Designing a minibinder against a GatB/YqeY domain protein

The target was a GatB/YqeY domain-containing protein from Candidatus Nomurabacteria, or possibly one domain of it: MLHEQVKNGVKEAMLAKDAGLLKARRNILAAFTNELVAQKRKPIESLSDEEALKVIERMVKKAKKAIEMFKQGGRADLVAEEEAEIKIFESYLSR

The starting binder was a helical design of 87 residues: SAIERIMEVMYEWLVEVAGDEEEAREVADFLREEQEDDIEEVIEYFGDELEELLDAYEAGELSADDFVDQLFVLEYRASQARRARLR

The two are predicted to dock like this:
């Protein structure tokens, strides 16, 4: 299950002390919880794989819009952060 | 401080995740440095919500897992709010 895979991935990133993976996976997990709440479901439930993939797809789309905004503002530092995060998000989509 | 209260919960949670007190301490030290700015953003944008979350945990109304899940939500929301202001 993708939702459980992301939860375990956050723990793995913490134990490995990998800040970039931790941040990206943490953000995915938080978005899953937000989706459950938005559907008026308990935050302890799990999303289906179909629901989880849709959430991640929306996160990628939003991040790409943010990248364009940061490019227009000359914020290459923020662009680089978003691009690194998107690669991690997209790794879940290609499976 | 809110940061110290959060790190106490995180440490207790990490002991169970790692299964090793020494490793949990090393990870907690890493998280303290990595999450300080994120937590300051939560305090800035959602400080009242963070205080309610800490109170509920300390009153025994939340598990450490539930606290961590909800803290991550606040961190994500604060990050989104900060990015919206940078436009």
């Amino acid at each position: 299950m993708l939702h459980e895979q992301v939860k375990n991935g956050v723990k793995e990133a913490m134990l490995a002390k990998d800040a970039g993976l931790l941040k990206a996976r943490r953000n995915i997990l938080a978005a899953f919880t937000n989706e459950l709440v938005a559907q008026k479901r308990k935050p302890i439930e799990s999303l289906s794989d179909e629901e989880a993939l849709k959430v991640i797809e929306r996160m990628v789309k939003k991040a790409k819009k943010a990248i364009e905004m940061f490019k227009q503002g000359g914020r290459a530092d923020l662009v680089a952060e978003e691009e690194a995060e998107i690669k991690i998000f997209e790794s879940y989509l290609s499976r | 401080s809110a940061i110290e209260r959060i790190m106490e919960v995180m440490y207790e949670w990490l002991v169970e995740v790692a299964g090793d007190e020494e490793e949990a301490r090393e990870v907690a030290d890493f998280l303290r440095e990595e999450q300080e700015d994120d937590i300051e953003e939560v305090i800035e944008y959602f400080g009242d919500e963070l205080e309610e979350l800490l109170d509920a945990y300390e009153a025994g109304e939340l598990s450490a897992d539930d606290f961590v899940d909800q803290l991550f939500v606040l961190e994500y929301r604060a990050s989104q709010a900060r990015r919206a202001r940078l436009r």

The site lay mostly on the target's helices. It mixed nonpolar residues, among them Val10, Met14, Leu15, Ala19 and Ala30, with basic ones such as Lys7, Lys11, Arg26 and the loop residue Lys17. Met59, Lys62, Met69, Phe70 and Glu82 extended it to one side. The binder met this surface with its first, second and fourth helices.

All structures here were predicted, and every effect on binding was inferred from those models rather than measured. Each variant was built from and compared with the reference, meaning the best design up to that point. Swaps always refer to binder residues.

1. Glu26Gln/Gln35Arg/Phe72Ala sent computed binding sharply down. Phe72, on the fourth helix, had rested against the target's Val10, Met14, Arg26 and Leu29. On the second helix, Glu26 had formed a salt bridge with the target's Lys17, and Gln35 had grazed its Arg26. The model could not place the variant reliably, so the new contacts were unknown. Cutting a ring down to a methyl group and putting a positive charge near an arginine were both plausible causes.

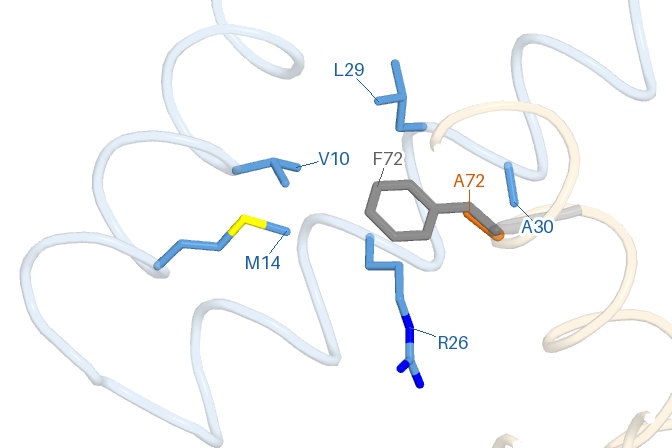
Phe72Ala, with the variant laid onto the earlier design's pose, beside target Val10, Met14, Arg26, Leu29 and Ala30 (old side chain gray, new one orange, target residues blue). Each close-up shows one of several predicted models, with close polar atoms joined by dashes; the text follows the consensus of the predictions, so the two can differ.

2. Glu75Met was predicted to boost binding. Glu75, on the fourth helix, had both lain against the target's Arg26 and paired with its charge. Methionine kept the packing and gave up the salt bridge. Arginine has a hydrocarbon stem as well as a charged tip, and a nonpolar neighbor may have covered it without the cost of stripping water from a carboxylate. This variant became the reference.

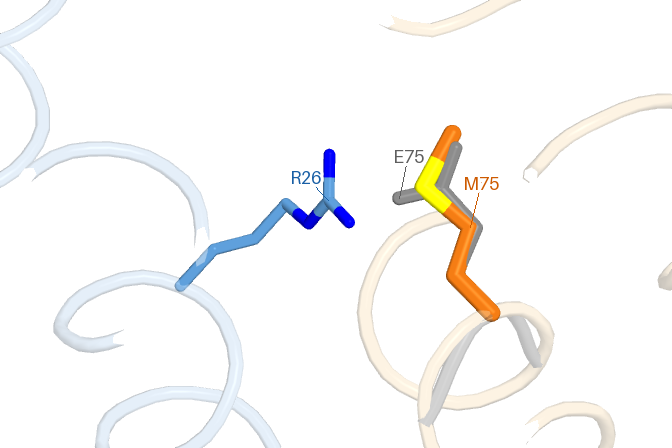
Glu75Met next to the target's Arg26.

3. With Glu26Gln/Glu34Ile/Val73Gln, the binder was far less likely to bind, by the model. Gln26 lost the salt bridge to the target's Lys17, while Ile34 touched its Ala19 as the glutamate had. Val73, on the fourth helix, had sat snugly against the target's Ala30 and Thr33, but glutamine only brushed these and Asn34. Phe72 also slipped off the target's Val10. A long polar side chain may have fitted poorly on that small patch, though the swaps could not be separated.

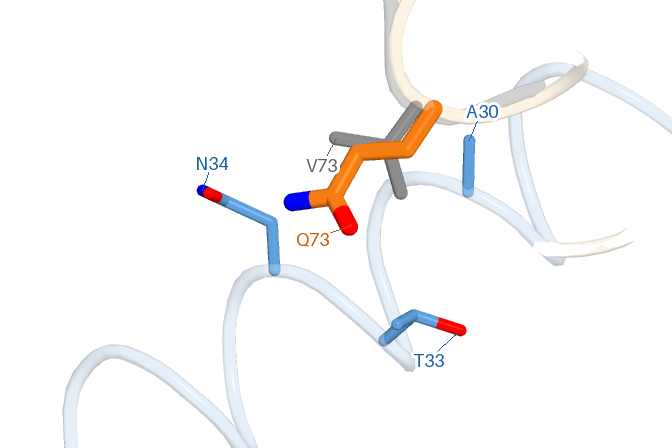
Val73Gln with the target's Ala30, Thr33 and Asn34.

4. Computed binding fell steeply with Glu23Phe/Asp38Tyr/Val73Ser. On the second helix, Phe23 kept the glutamate's contact with the target's Leu15, and Tyr38 lay against its Lys23 and Arg26 in place of the aspartate's salt bridge to Arg26. Ser73 traded the packing on the target's Ala30 and Thr33 for a hydrogen bond to Asn34. Contacts shifted elsewhere too, with binder Asp65 reaching Lys11 and binder Val17 leaving it. The gains apparently did not cover the lost charge pair and nonpolar fit.

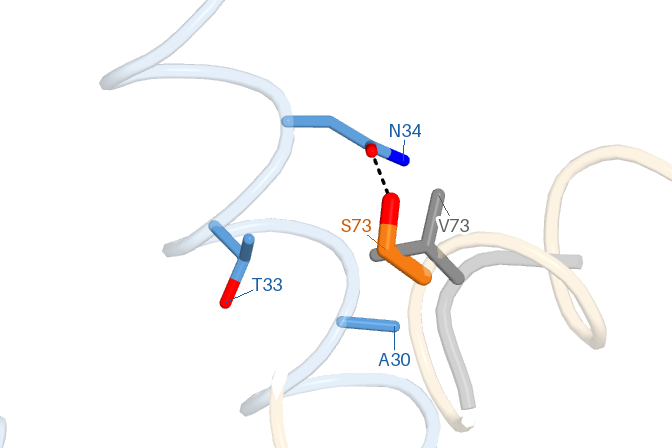
Val73Ser beside target Ala30, Thr33 and Asn34.

5. Val27Gly/Phe72Tyr/Tyr76Asn was predicted to diminish binding. Val27, on the second helix, had covered the target's Met14 and Leu15, and glycine left only a faint touch on Met14. Tyr72 held the target's Val10 and Arg26 but missed Met14. Tyr76, on the fourth helix, had spread across the target's Asn27, Ala30, Ala31 and Met59, whereas asparagine made only glancing contacts. The binder's far end also lost its hold on Glu82 and Met69. Shrinking side chains probably removed useful buried surface.

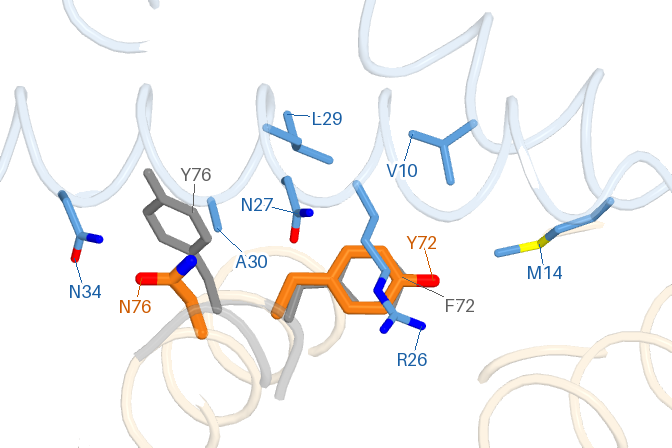
Phe72Tyr and Tyr76Asn among the target's Val10, Met14, Arg26, Asn27, Leu29, Ala30 and Asn34.

6. Val73Leu left computed binding about where it was. Leucine stayed on the target's Thr33 and reached Asn34 instead of Ala30, and binder Arg77 gained a hydrogen bond to Asn34. Meanwhile Tyr76 left the target's Met59, and Gln80 lost its hydrogen bond to the target's Lys62. The position evidently had room for a somewhat larger nonpolar residue, but with no clear benefit the reference kept valine.

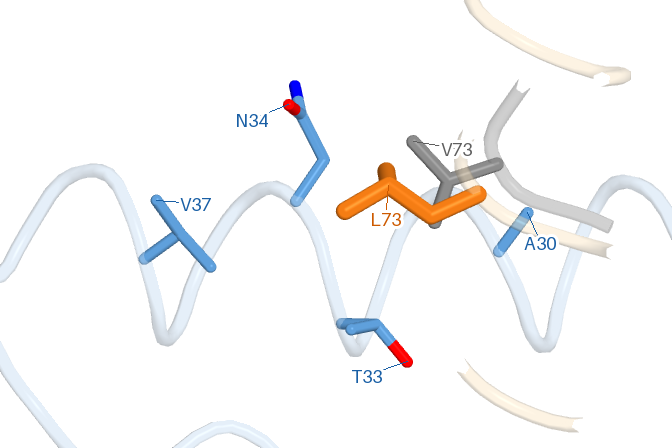
Val73Leu near the target's Ala30, Thr33, Asn34 and Val37.

7. Met10Asn/Glu23Tyr/Val73Leu made the design less likely to bind, by the model. Leu73 sat as it had before. Tyr23 lay against the target's Leu15 and hydrogen-bonded to its backbone, while Asn10, on the first helix, lost methionine's light touch on the target's Met14. Binder Val17 came off Lys11, and binder Gln35 lost a hydrogen bond to Arg26. Since Val73Leu alone was neutral, suspicion fell on the other swaps, perhaps on asparagine, which favors helices less than methionine does.

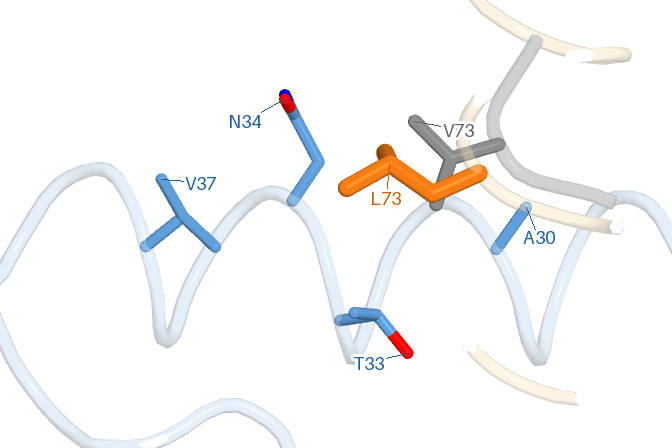
Val73Leu in this variant, with target Ala30, Thr33, Asn34 and Val37.

8. Glu26Lys made no appreciable difference to predicted binding. Reversing the charge broke the salt bridge with the target's Lys17, but binder Glu23, a helical turn away, took over the pairing. That substitution may explain the tolerance. It also suggested that losing this particular bridge was not enough to account for the large drops in variants 1 and 3. The reference kept Glu26.

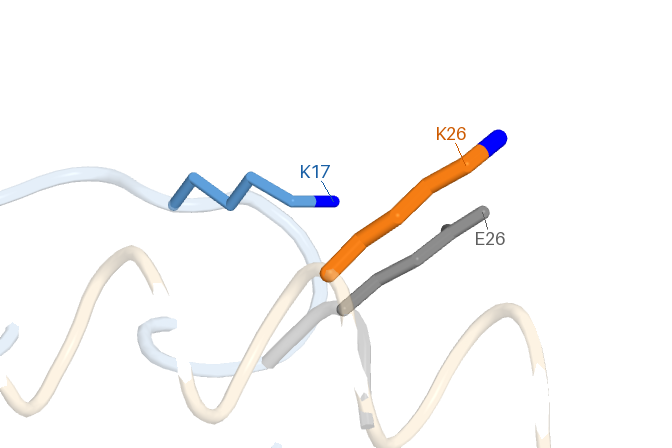
Glu26Lys alongside the target's Lys17.

9. For Gln35Asp/Asp38Gln/Phe72Tyr, computed binding went down. The first two swaps exchanged roles around the target's Arg26: position 35 went from a hydrogen bond to a salt bridge, and position 38 did the reverse. Tyr72 kept phenylalanine's contacts with the target's Val10, Met14 and Arg26, but binder Met75 no longer touched Arg26. The arginine may have been drawn away from the methionine, or the added hydroxyl may have suited its nonpolar surroundings poorly.

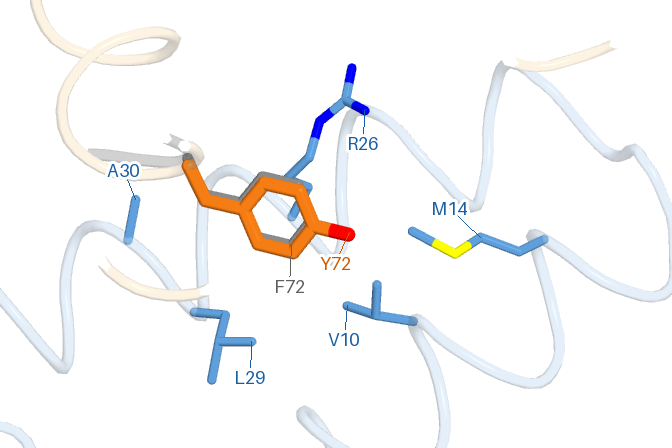
Phe72Tyr with the target's Val10, Met14, Arg26, Leu29 and Ala30.

10. Phe30Ala/Glu34Leu/Phe72Val was predicted to diminish binding greatly. Phe30, on the second helix, had spanned the target's Lys17 and Ala19. Alanine held only Lys17, and Leu34 scarcely reached Ala19, where the glutamate had packed. Val72 settled by the target's Arg26, Leu29 and Ala30, out of reach of Val10 and Met14. Binder contacts with Met59, Lys62 and Met69 vanished as well. Removing both rings likely left hollows that the smaller side chains could not fill.

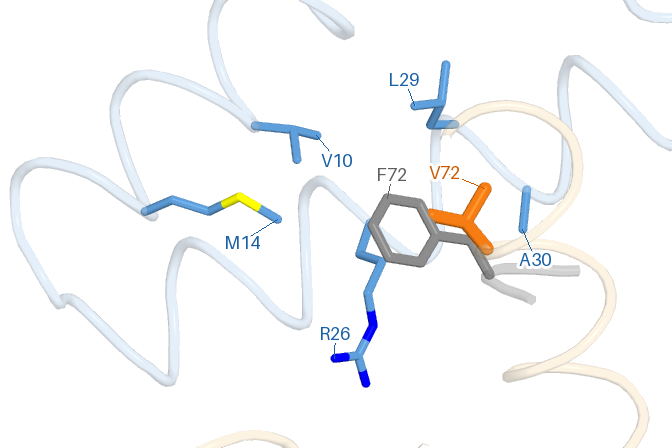
Phe72Val among target Val10, Met14, Arg26, Leu29 and Ala30.

11. Ala18Gly/Phe30Ile/Leu31Ile lowered computed binding. Position 18, on the first helix, was only marginally in contact before and after. Ile30 kept the target's Lys17 but shifted from Ala19 toward Met14 and Leu15, and Ile31 stayed on Met14 as leucine had. Binder Glu26 lost its bridge to Lys17. Glycine tends to loosen helices, and isoleucine branches close to the backbone, so shape may have mattered even though the surface stayed nonpolar.

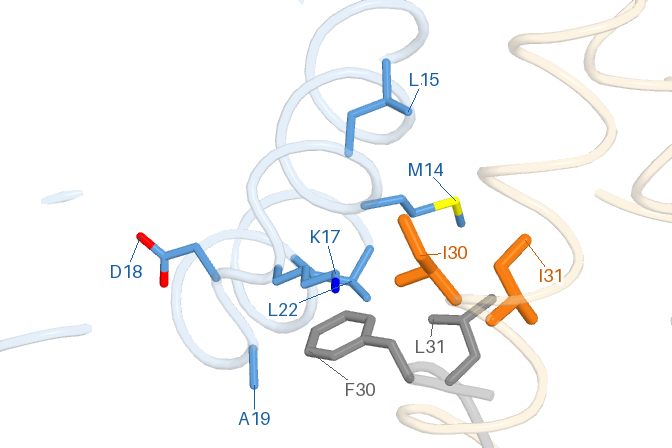
Phe30Ile and Leu31Ile facing the target's Met14, Leu15, Lys17, Asp18, Ala19 and Leu22.

12. Asp65Glu/Asp69Glu/Met75Tyr raised computed binding. Neither aspartate, both on the fourth helix, had made a lasting contact with the target. With an extra methylene each, Glu69 formed a salt bridge to the target's Lys7 and Glu65 just reached its Lys11. Tyr75 lay against the target's Arg26 as methionine had, though binder Gln35 lost its hydrogen bond there. Longer acids and an aromatic ring beside an arginine both made chemical sense, but neither was tested alone. All three swaps entered the reference.

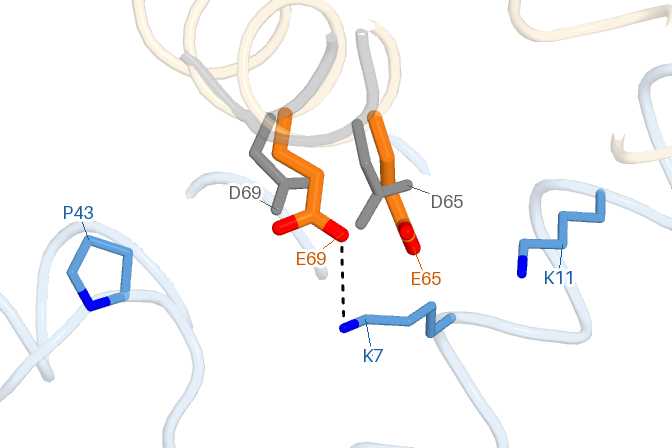
Asp69Glu and Asp65Glu with the target's Lys7, Lys11 and Pro43.

13. With Glu36Arg, predicted binding was essentially unchanged. This second-helix position had no consistent contact with the target as either residue, which probably explains why even a charge reversal passed unnoticed. The swap was not kept.

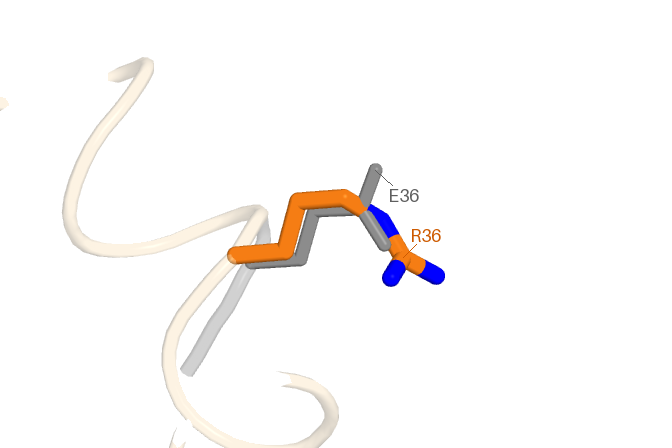
Glu36Arg, with no target residue close enough to be drawn.

14. Glu23Gln left the design about as likely to bind, by the model. Both side chains merely skimmed the target's Leu15. With Glu26 in place to pair with the target's Lys17, the charge at position 23 seemed dispensable. The reference stayed as it was.

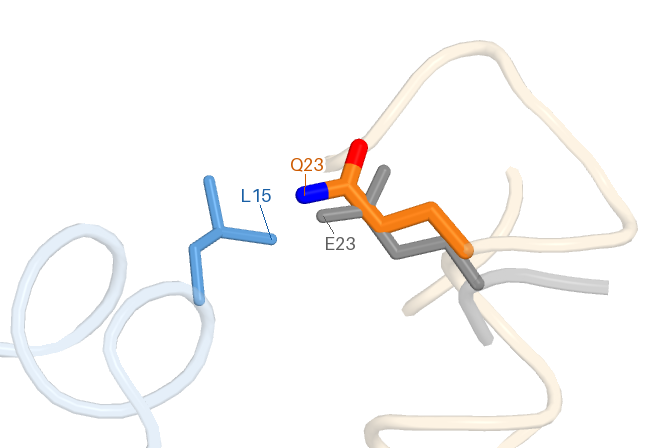
Glu23Gln next to the target's Leu15.

15. Computed binding dropped a long way with Leu14His/Glu26Ile/Glu65Tyr. Binder Leu14, on the first helix, had lightly touched the target's Met14, while histidine grazed Leu15 instead. Ile26 gave up the bridge to the target's Lys17, and Tyr65 lost touch with its Lys11. Binder Phe72 also came off Met14, and Val17 off Leu15. A polar ring may have disturbed this nonpolar cluster, just as acids were withdrawn from the lysines around it.

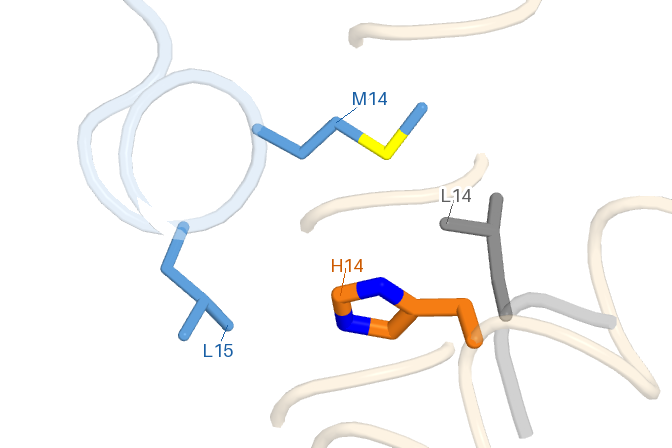
Leu14His near the target's Met14 and Leu15.

16. Val27Ile/Tyr75Glu/Arg87Gln was predicted to weaken binding. Ile27 kept valine's contacts with the target's Met14 and Leu15, and Gln87, at the binder's tip, stayed on the target's Met69. The visible change was at position 75, where a salt bridge to the target's Arg26 replaced the ring's packing. This agreed with variant 2 in favoring an uncharged cover over an acid there, although the other swaps may have contributed.

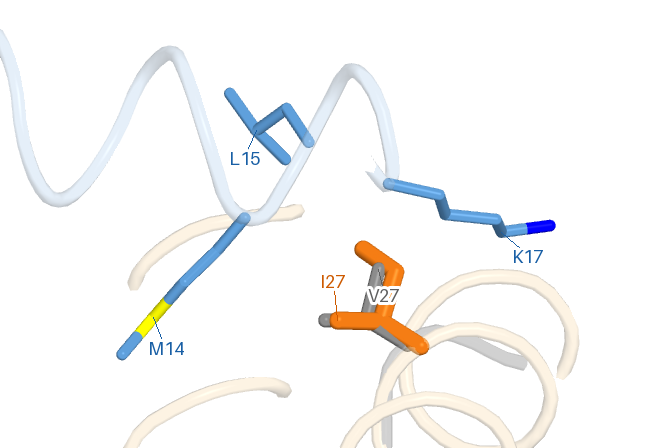
Val27Ile beside the target's Met14, Leu15 and Lys17.

17. Glu4Asp/Trp13Phe/Arg83Lys made the design more likely to bind, by the model. Position 4 stayed clear of the target. Phe13, on the first helix, kept tryptophan's contacts with the target's Lys11 and Met14, and binder Leu14 now settled onto Met14, perhaps because the smaller ring left room. Lys83, late in the fourth helix, retained the salt bridge to the target's Glu82 and also lay against its Phe70. Either gain could have mattered, and the swaps were carried forward together.

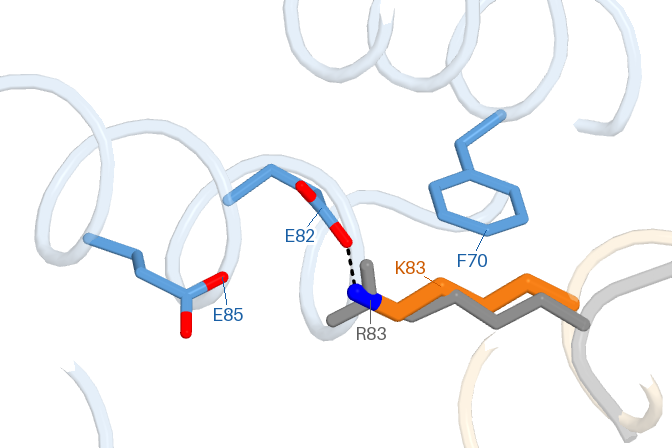
Arg83Lys with the target's Phe70, Glu82 and Glu85.

Variant 17 was the best design overall, with a confidently modelled interface and computed binding far above the start. It differed from the starting binder by Glu4Asp/Trp13Phe/Asp65Glu/Asp69Glu/Glu75Tyr/Arg83Lys.

Its sequence was: SAIDRIMEVMYEFLVEVAGDEEEAREVADFLREEQEDDIEEVIEYFGDELEELLDAYEAGELSAEDFVEQLFVLYYRASQARKARLR

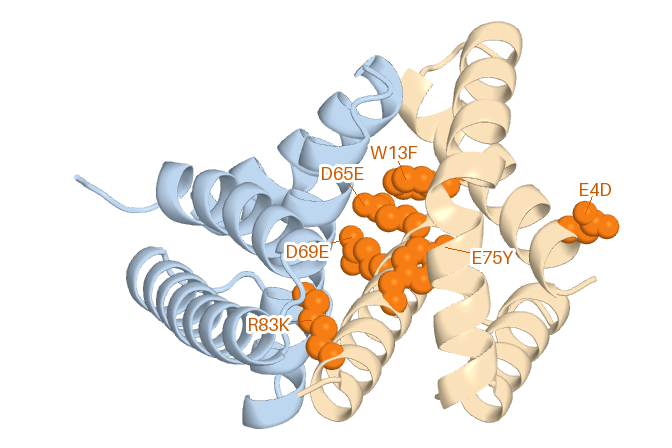
The whole final complex, with the target pale blue, the binder pale orange and the side chains that differ from the start as orange spheres.

For this target, the predictions favored a well-filled nonpolar center. Binder Phe13, Leu14, Val27, Leu31 and Phe72 gathered around the target's Met14, with Val17 on Lys11 and Leu15, and Phe30 over Lys17 and Ala19. Further along, they favored valine or leucine at position 73 against the target's Thr33, and Tyr76 across its Ala30 and Ala31.

Around that center, the models favored acids able to reach the target's basic residues: Glu69 for Lys7, Glu65 for Lys11, Glu26 or a neighbor for Lys17, and Glu34 and Asp38 for Arg26. Position 75 did better covering that arginine with methionine or tyrosine than offering it another acid. At the far end, the best design set Lys83 against the target's Glu82 and Phe70.

The predictions disfavored variants that shrank positions 27, 30, 72 or 76, put tyrosine at 72, or made 10, 14 or 73 polar. Those swaps all came in groups, so they are best read as cautions about changes to avoid, with the share owed to each still uncertain.